Target, a cytotoxic translational repressor of a toxin-antitoxin stability system from Pseudomonadota (possibly one domain of it): MTWTVILTGRAYKQLKKLPTTIQDLADAAIHDLEAAGPKPMGWDVRKTGDDEYRLRLTYRYRMRYRVVGGQLQIEVFYLGHRKDAYR

Starting binder, a nanobody: QVKLEESGGGLVQAGGSLRLSCAASERIHRTATMAWFRQAPGAEREFVAVIRWRDSSTYYADSVKGRFTISRDNAKVTVYLQMNNLKREDTAVYFCAVAFTSSLLRGPSYYHYWGQGTQVTVSS

Folding the sequences together gives this model.
């Protein structure tokens, strides 16, 4: 495990409100981010800005995160429905 | 927000034991970790032990390894610190904290919510 993945308080609250199957996918994605960094194989990931990324959990649900401070740290700041992901 | 409430502190003779408890106000998701820190008067807050909620993996400060055990009860949403063979240098206010990460982090700045602390005093 080479990357530290931390959720913001908002993202943590969002995670707890997701359907259980989506929470399981988010957990799997977090594990793969920890192992491989911001572009883990097997996930649909798109760079959305300077050090910002969007990962597709399903056709409806997204995880957004950023690489923090050039260190091996990722901050997940959004977990929720795709229609609200960029607001 | 997660509220944390520590209990179980007190006065104990050197060589004795105490068990601290930290109850959380709501269910802890498996993506979180919980930790104990301590602070003696005039000192910086010092890492003691951490537990990952997902799988109960743990890590300990060298100063407490072999004497302290962190554990959890998922049903009661409670983290424990069993402290054995207590020494005078273990005297401190002990704080429970939570971070929203599966990494076993030792830095206090990673932790989002903190309890109010419980005093542990070890007499000679």
């Amino acid at each position: 495990m080479t990357w530290t993945v931390i959720l913001t308080g908002r993202a943590y609250k969002q995670l707890k409100k997701l359907p259980t199957t989506i929470q399981d996918l988010a957990d799997a994605a977090i594990h793969d981010l920890e192992a491989a960094g911001p572009k883990p194989m097997g996930w649909d990931v798109r760079k959305t800005g300077d050090d910002e990324y969007r990962l597709r959990l399903t056709y409806r649900y997204r995880m957004r995160y950023r690489v923090v401070g050039g260190q091996l740290q990722i901050e997940v700041f959004y977990l929720g429905h795709r229609k609200d992901a960029y607001r | 927000q997660v509220k944390l409430e520590e209990s179980g502190g007190g006065l104990v003779q050197a060589g004795g034991s105490l068990r601290l408890s930290c109850a959380a106000s709501e269910r802890i998701h498996r993506t979180a970790t919980m930790a104990w820190f301590r602070q003696a008067p005039g000192a910086e807050r010092e890492f003691v032990a951490v537990i990952r909620w997902r799988d109960s993996s743990t890590y300990y400060a060298d100063s407490v390894k072999g004497r302290f055990t962190i554990s959890r009860d998922n049903a009661k949403v409670t983290v424990y610190l069993q402290m054995n063979n207590l020494k005078r240098e273990d005297t401190a206010v002990y704080f429970c904290a939570v971070a929203f990460t599966s990494s076993l982090l030792r830095g206090p700045s990673y932790y989002h919510y903190w309890g109010q602390g419980t005093q542990v005093t070890v007499s000679s």

Toxins of this family halt protein synthesis in the bacteria that make them. Numbering is sequential along each chain. Nothing here was tested at the bench: the structures were modelled, and each effect was called from how a structure prediction model rated the interface. Whether any of these sequences really binds is unknown.

The site combined a nonpolar strand of the target (Thr4 to Leu7) with helices carrying Tyr12, Leu15, Lys16 and the acidic pair Asp24 and Asp27. In the starting model, binder CDR1 lay along the helices. Its Glu26 formed a salt bridge with target Lys16, and its Arg30 paired with Asp24 and Asp27, as Arg54 of CDR2 did with Asp27. CDR3 covered the strand with Phe100, Thr101, Leu105 and Tyr110.

### Candidate 1: E26Y/T31S

Both mutations were in CDR1. Glu26 held the salt bridge to target Lys16, and Thr31 packed against target Leu15. Together they were predicted to impair binding severely. The model found no reliable placement for the pair, so no new contacts could be read. Losing the negative charge opposite Lys16 may have contributed, but the two mutations were not separated.

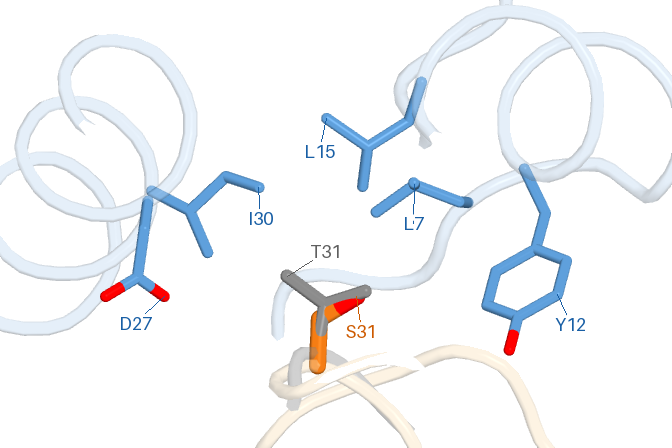
T31S, with the old side chain in gray, the new one in orange and target residues Leu7, Tyr12, Leu15, Asp27 and Ile30 in blue, the variant being laid onto the earlier pose. Throughout, dashed lines are the polar contacts of just the one model drawn; the text follows the consensus of the predictions, so the two can differ.

### Candidate 2: F100V

Phe100 of CDR3 packed on target Leu7, Gly9 and Tyr12, and its backbone hydrogen-bonded to the backbone of Leu7. Valine is also nonpolar, but smaller and without a ring. The predicted effect was strongly negative, and the binder no longer had a trustworthy pose. Valine probably filled too little of the space the ring had occupied.

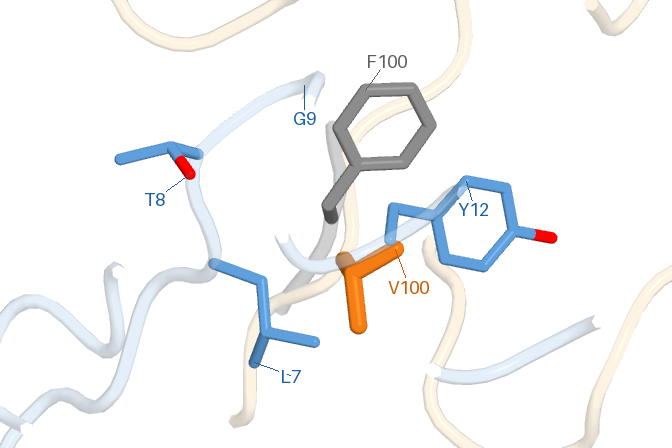
F100V beside target residues Leu7, Thr8, Gly9 and Tyr12.

### Candidate 3: T101A

The side chain of Thr101 hydrogen-bonded to the backbone of target Val5 and packed on Ile6. Alanine could keep only the second contact. The predicted effect was neutral, and the parent sequence stayed unchanged. Ala101 still touched Ile6, while Arg54 gained a hydrogen bond to the target's His31; Arg30 lost its packing on Asp27 and Leu105 its packing on Thr4. The hydrogen bond to Val5 seemingly contributed little by itself.

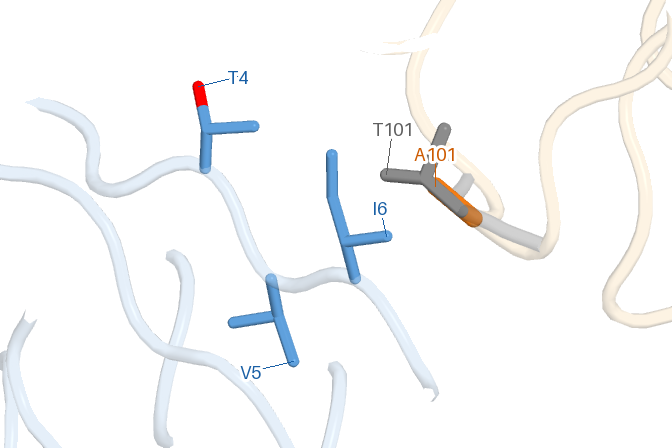
T101A beside target residues Thr4, Val5 and Ile6.

### Candidate 4: F100M/T101L

Here the ring over Leu7, Gly9 and Tyr12 became a flexible, nonpolar methionine, and the neighboring threonine, bonded to Val5, became leucine. This candidate ranked far lower than the parent sequence, with no dependable model of the complex. Methionine has bulk but no aromatic ring, which may matter next to Tyr12, though the leucine could share the blame.

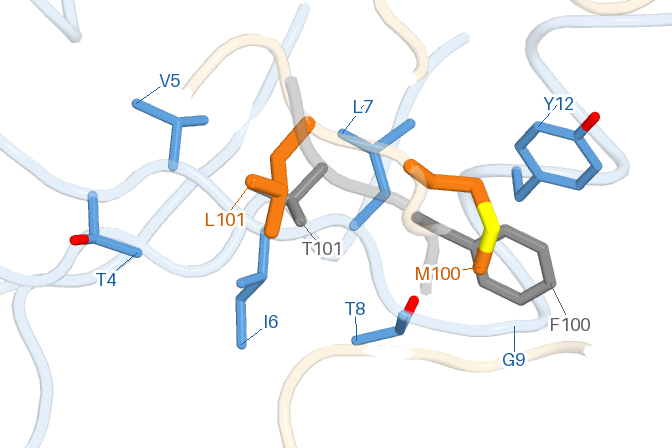
F100M/T101L beside the target's strand residues Thr4 to Leu7, with Thr8, Gly9 and Tyr12.

### Candidate 5: F100I/T101Y

The same two positions changed again, this time to a branched nonpolar residue at 100 and a large aromatic one at 101. Binding was predicted to be much impaired, and the pose was too uncertain to interpret. An aromatic residue at 101 evidently did not make up for the missing one at 100, but the pair leaves their separate effects open.

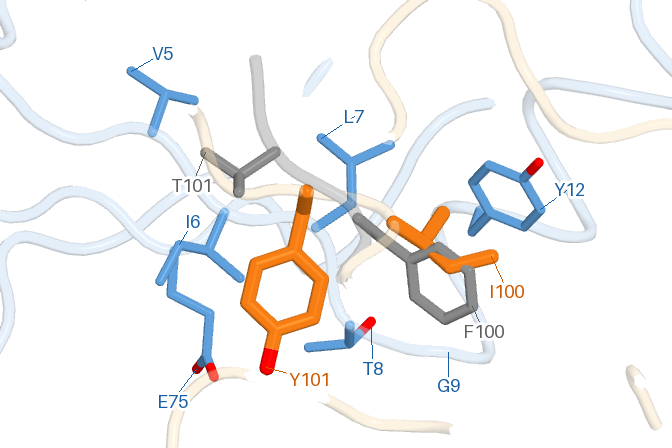
F100I/T101Y laid onto the earlier pose, near target residues Val5, Ile6, Leu7, Thr8, Gly9, Tyr12 and Glu75.

### Candidate 6: T31G/H112L

Thr31 packed on target Leu15. His112, late in CDR3, made only light contact with Ile6, Leu7, Thr8 and Gly9. Glycine removed one side chain, and leucine replaced a polar ring with a nonpolar chain. The predicted effect was strongly negative, and the modelled complex fell apart. Glycine can make no side-chain contact with Leu15, but which mutation did the harm cannot be told.

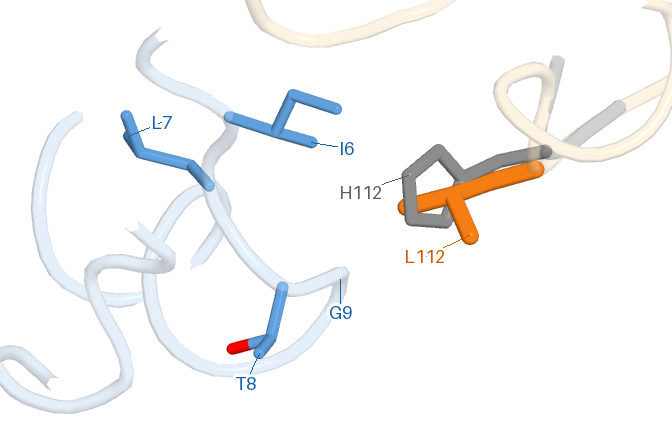
H112L beside target residues Ile6, Leu7, Thr8 and Gly9.

### Candidate 7: T31P/R54K

Proline replaced the threonine against Leu15, and lysine replaced Arg54, which formed a salt bridge with target Asp27. The candidate ranked far below the parent sequence, without a usable pose. Lysine keeps the positive charge, so loss of charge is not the explanation; proline's rigidity may have disturbed CDR1, though this was not tested alone.

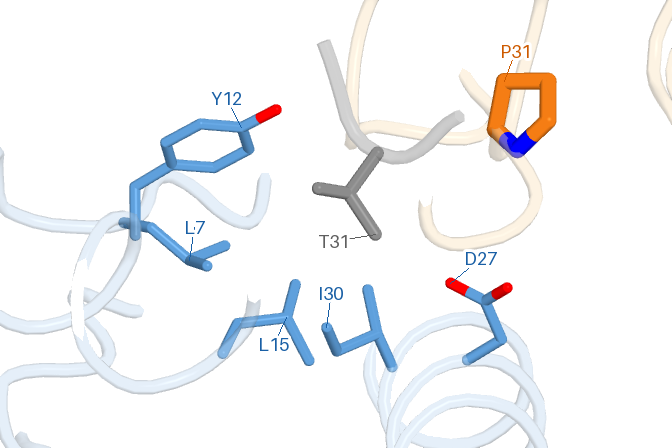
T31P beside target residues Leu7, Tyr12, Leu15, Asp27 and Ile30.

### Candidate 8: R30Y/F100P

Arg30 formed salt bridges with target Asp24 and Asp27, and Phe100 covered Leu7, Gly9 and Tyr12. Tyrosine and proline took their places. Binding was predicted to suffer badly, and no new contacts could be assigned. One mutation removed a positive charge facing two acids and the other removed the ring; either might account for the drop.

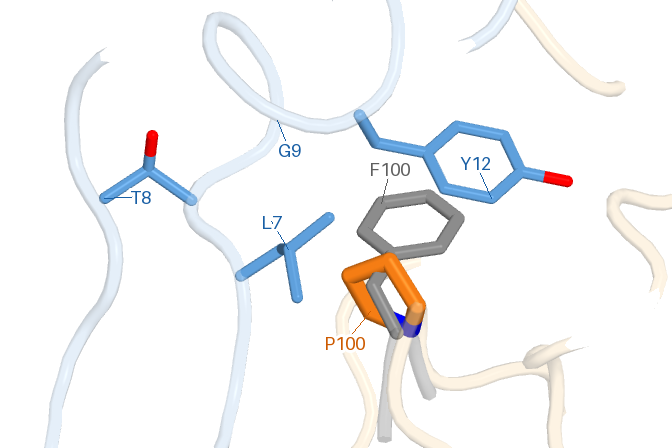
F100P laid onto the earlier pose, near target residues Leu7, Thr8, Gly9 and Tyr12.

### Candidate 9: R27E

Arg27 in CDR1 touched target Lys16 through a backbone hydrogen bond, which does not depend on the side chain. The mutation swapped a positive side chain for a negative one. It was predicted to improve binding, and R27E was carried forward in the parent sequence. The backbone bond remained. A likely reason is charge: arginine would repel nearby Lys16, whereas glutamate would attract it.

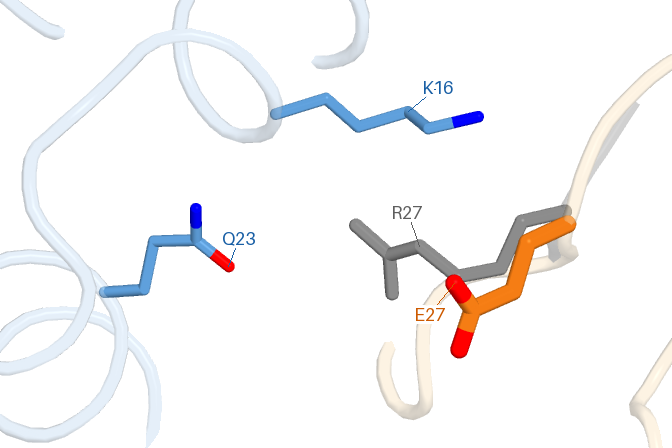
R27E beside target residues Lys16 and Gln23.

### Candidate 10: E27R/H29S

This candidate put arginine back at 27 and replaced His29, which packed on target Tyr12, Leu15 and Lys16, hydrogen-bonded to Gln23 and made a backbone hydrogen bond to Tyr12. The predicted effect was strongly negative, and confidence in the pose was lost. Serine is too small to replace histidine's packing, and the positive charge was back near Lys16; the two causes were not separated.

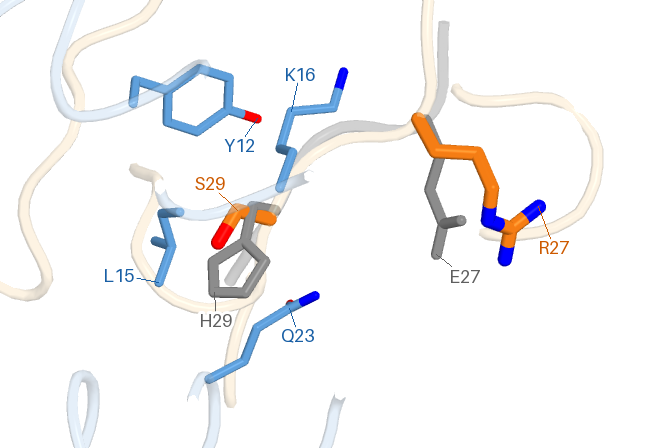
E27R/H29S beside target residues Tyr12, Leu15, Lys16 and Gln23.

### Candidate 11: F100Y

Tyrosine kept the aromatic ring of Phe100 and added a hydroxyl group. The candidate ranked lower than the parent sequence, though without the collapse seen with other residues at 100. Tyr100 retained every listed contact with Leu7, Gly9 and Tyr12, so the contacts do not explain the loss. The added polar group may simply suit this largely nonpolar spot less well.

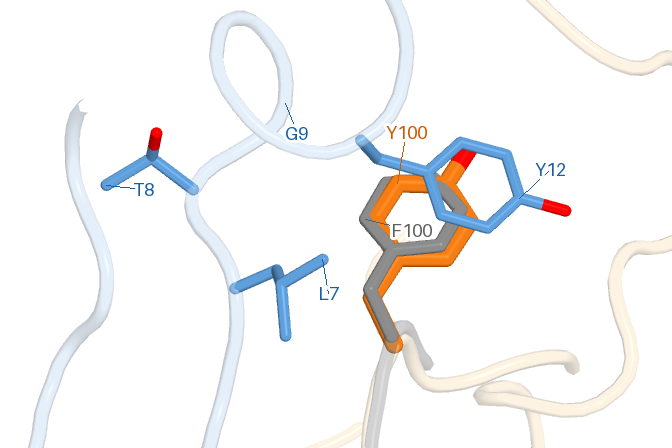
F100Y beside target residues Leu7, Thr8, Gly9 and Tyr12.

### Candidate 12: S103Q

Ser103 in CDR3 only grazed target Thr4 and Val5. Glutamine is also polar, but longer. The predicted effect was strongly positive, and S103Q joined R27E in the parent sequence. The Gln103 side chain hydrogen-bonded to the backbones of Trp3 and Val5 and packed on Glu34. Thr31 also gained a hydrogen bond to Asp27, and Tyr110 packing on Thr4, while Glu27 lost its backbone bond to Lys16 and Arg30 its packing on Asp27. The longer side chain's reach probably explains much of the gain.

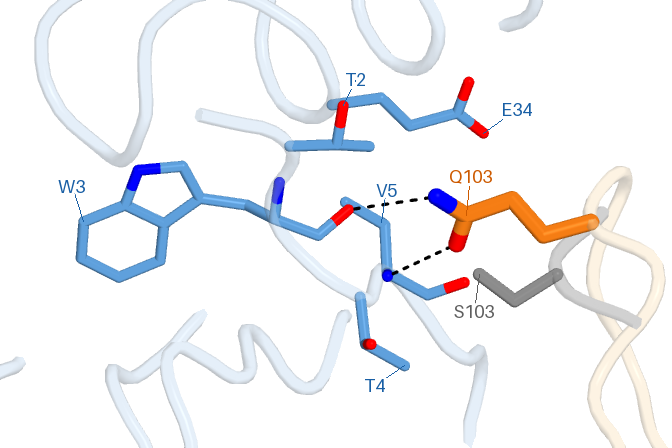
S103Q beside target residues Thr2, Trp3, Thr4, Val5 and Glu34.

### Candidate 13: E27Y/R30H

Glu27 now made only light contact with target Tyr12 and Lys16, while Arg30 still held its salt bridges to Asp24 and Asp27. The double mutation was predicted to impair binding severely. Tyr27 touched the same two residues just as lightly, and His30 kept only a hydrogen bond to Asp27. A hydrogen bond from His112 to the backbone of Leu7 also disappeared. Weaker charge pairing at 30 is a plausible cause, but the loss of the acid at 27 cannot be excluded.

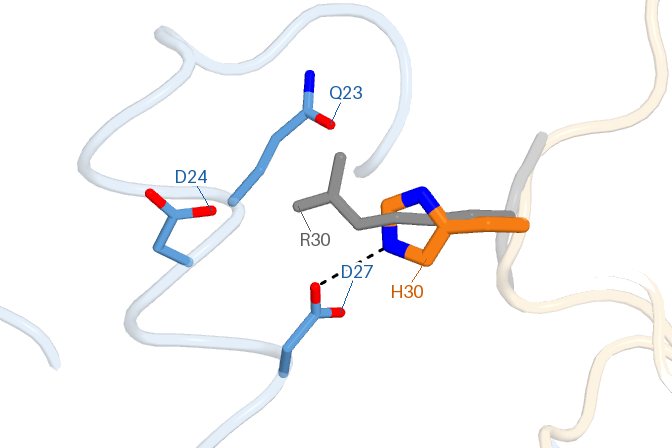
R30H beside target residues Gln23, Asp24 and Asp27.

### Candidate 14: Y110L

Tyr110 of CDR3 packed on target Thr4, Ile6 and Gln73. Leucine is nonpolar but lacks the broad ring. The candidate ranked far lower. Leu110 reached only Ile6, Thr31 lost its hydrogen bond to Asp27, and Leu105 its packing on Thr4; Gln103 gained packing on Thr4. The smaller side chain probably covered too little of the strand.

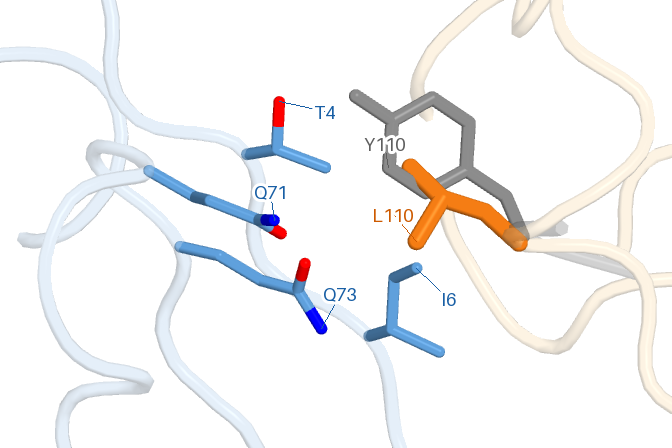
Y110L beside target residues Thr4, Ile6, Gln71 and Gln73.

### Candidate 15: A32S/A99V

Ala32 in CDR1 lightly touched target Tyr12, and Ala99 in CDR3 had no steady contact with the target. One mutation added a hydroxyl group, the other nonpolar bulk. Together they were predicted to improve binding, and both entered the parent sequence. Ser32 hydrogen-bonded to Tyr12 and Val99 packed on Ile6. These gains apparently outweighed the loss of Thr31's bond to Asp27, Thr101's packing on Ile6 and His112's bond to the Leu7 backbone. How the two mutations shared the benefit is unknown.

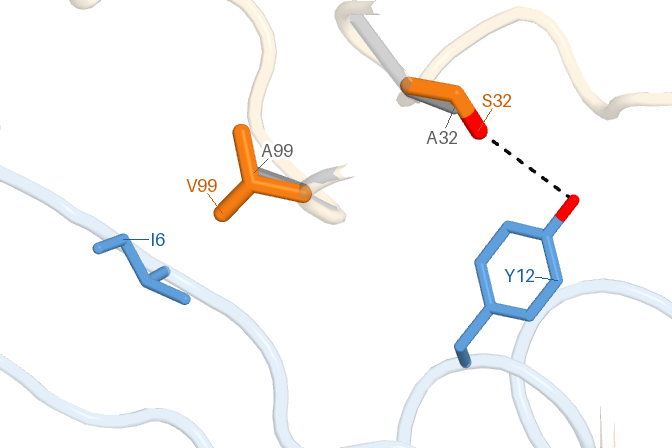
A32S/A99V beside target residues Ile6 and Tyr12.

### Candidate 16: S102Y

Ser102 in CDR3 brushed against target Glu34. Tyrosine offered a large aromatic surface and kept a hydroxyl group. The predicted effect was negative, so the mutation was not kept. Yet Tyr102 hydrogen-bonded to Asp27 and packed on Asp27 and Ile30; the only listed loss was Thr31's packing on Leu7. The contacts do not account for the lower rank.

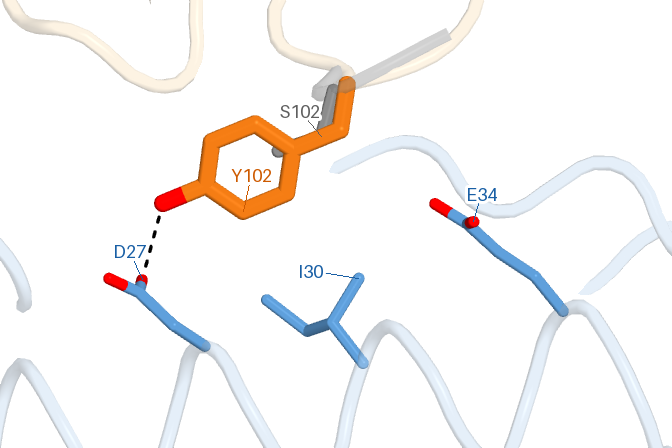
S102Y beside target residues Asp27, Ile30 and Glu34.

### The best sequence

The overall best was the parent sequence after A32S/A99V, which carried R27E, A32S, A99V and S103Q. It was predicted to bind far better than the starting nanobody.

Final binder: QVKLEESGGGLVQAGGSLRLSCAASEEIHRTSTMAWFRQAPGAEREFVAVIRWRDSSTYYADSVKGRFTISRDNAKVTVYLQMNNLKREDTAVYFCAVVFTSQLLRGPSYYHYWGQGTQVTVSS

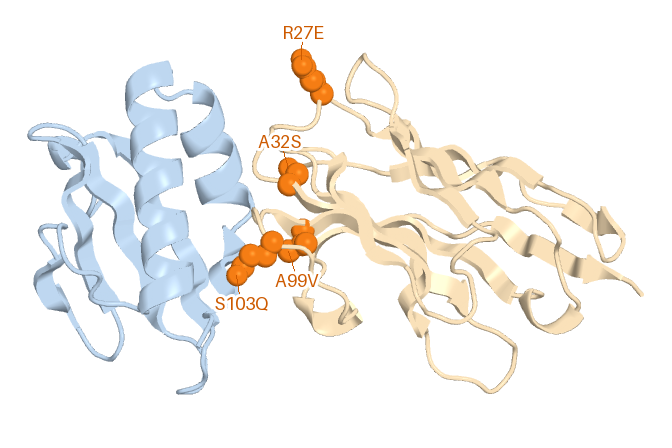
The whole final complex, with the target in pale blue, the binder in pale orange and the side chains that differ from the start as orange spheres.

### What this target wants from a binder

The predictions favored a nonpolar aromatic residue at 100, over target Leu7, Gly9 and Tyr12. Valine alone was strongly unfavorable and tyrosine less so; methionine, isoleucine and proline also failed, but always alongside another mutation. Position 110 favored tyrosine over leucine against the strand.

At 103, a long polar side chain able to reach the backbones of Trp3 and Val5 was the clearest single gain. Position 101 tolerated alanine; larger residues there were tried only with changes at 100.

Near Lys16, the predictions favored negative charge: glutamate beat arginine at 27, and Glu26 kept its salt bridge. Opposite Asp24 and Asp27, arginine at 30 and 54 remained the modelled choice. His29 and Thr31 also stayed. The evidence at 26, 29, 30, 31 and 54 comes only from paired mutations, so it is suggestive at best. Serine at 32 and valine at 99 were favored as a pair.

The main things to avoid were losing the ring at 100 or 110 and placing positive charge beside Lys16. Extra contacts were no guarantee either, as tyrosine at 102 showed.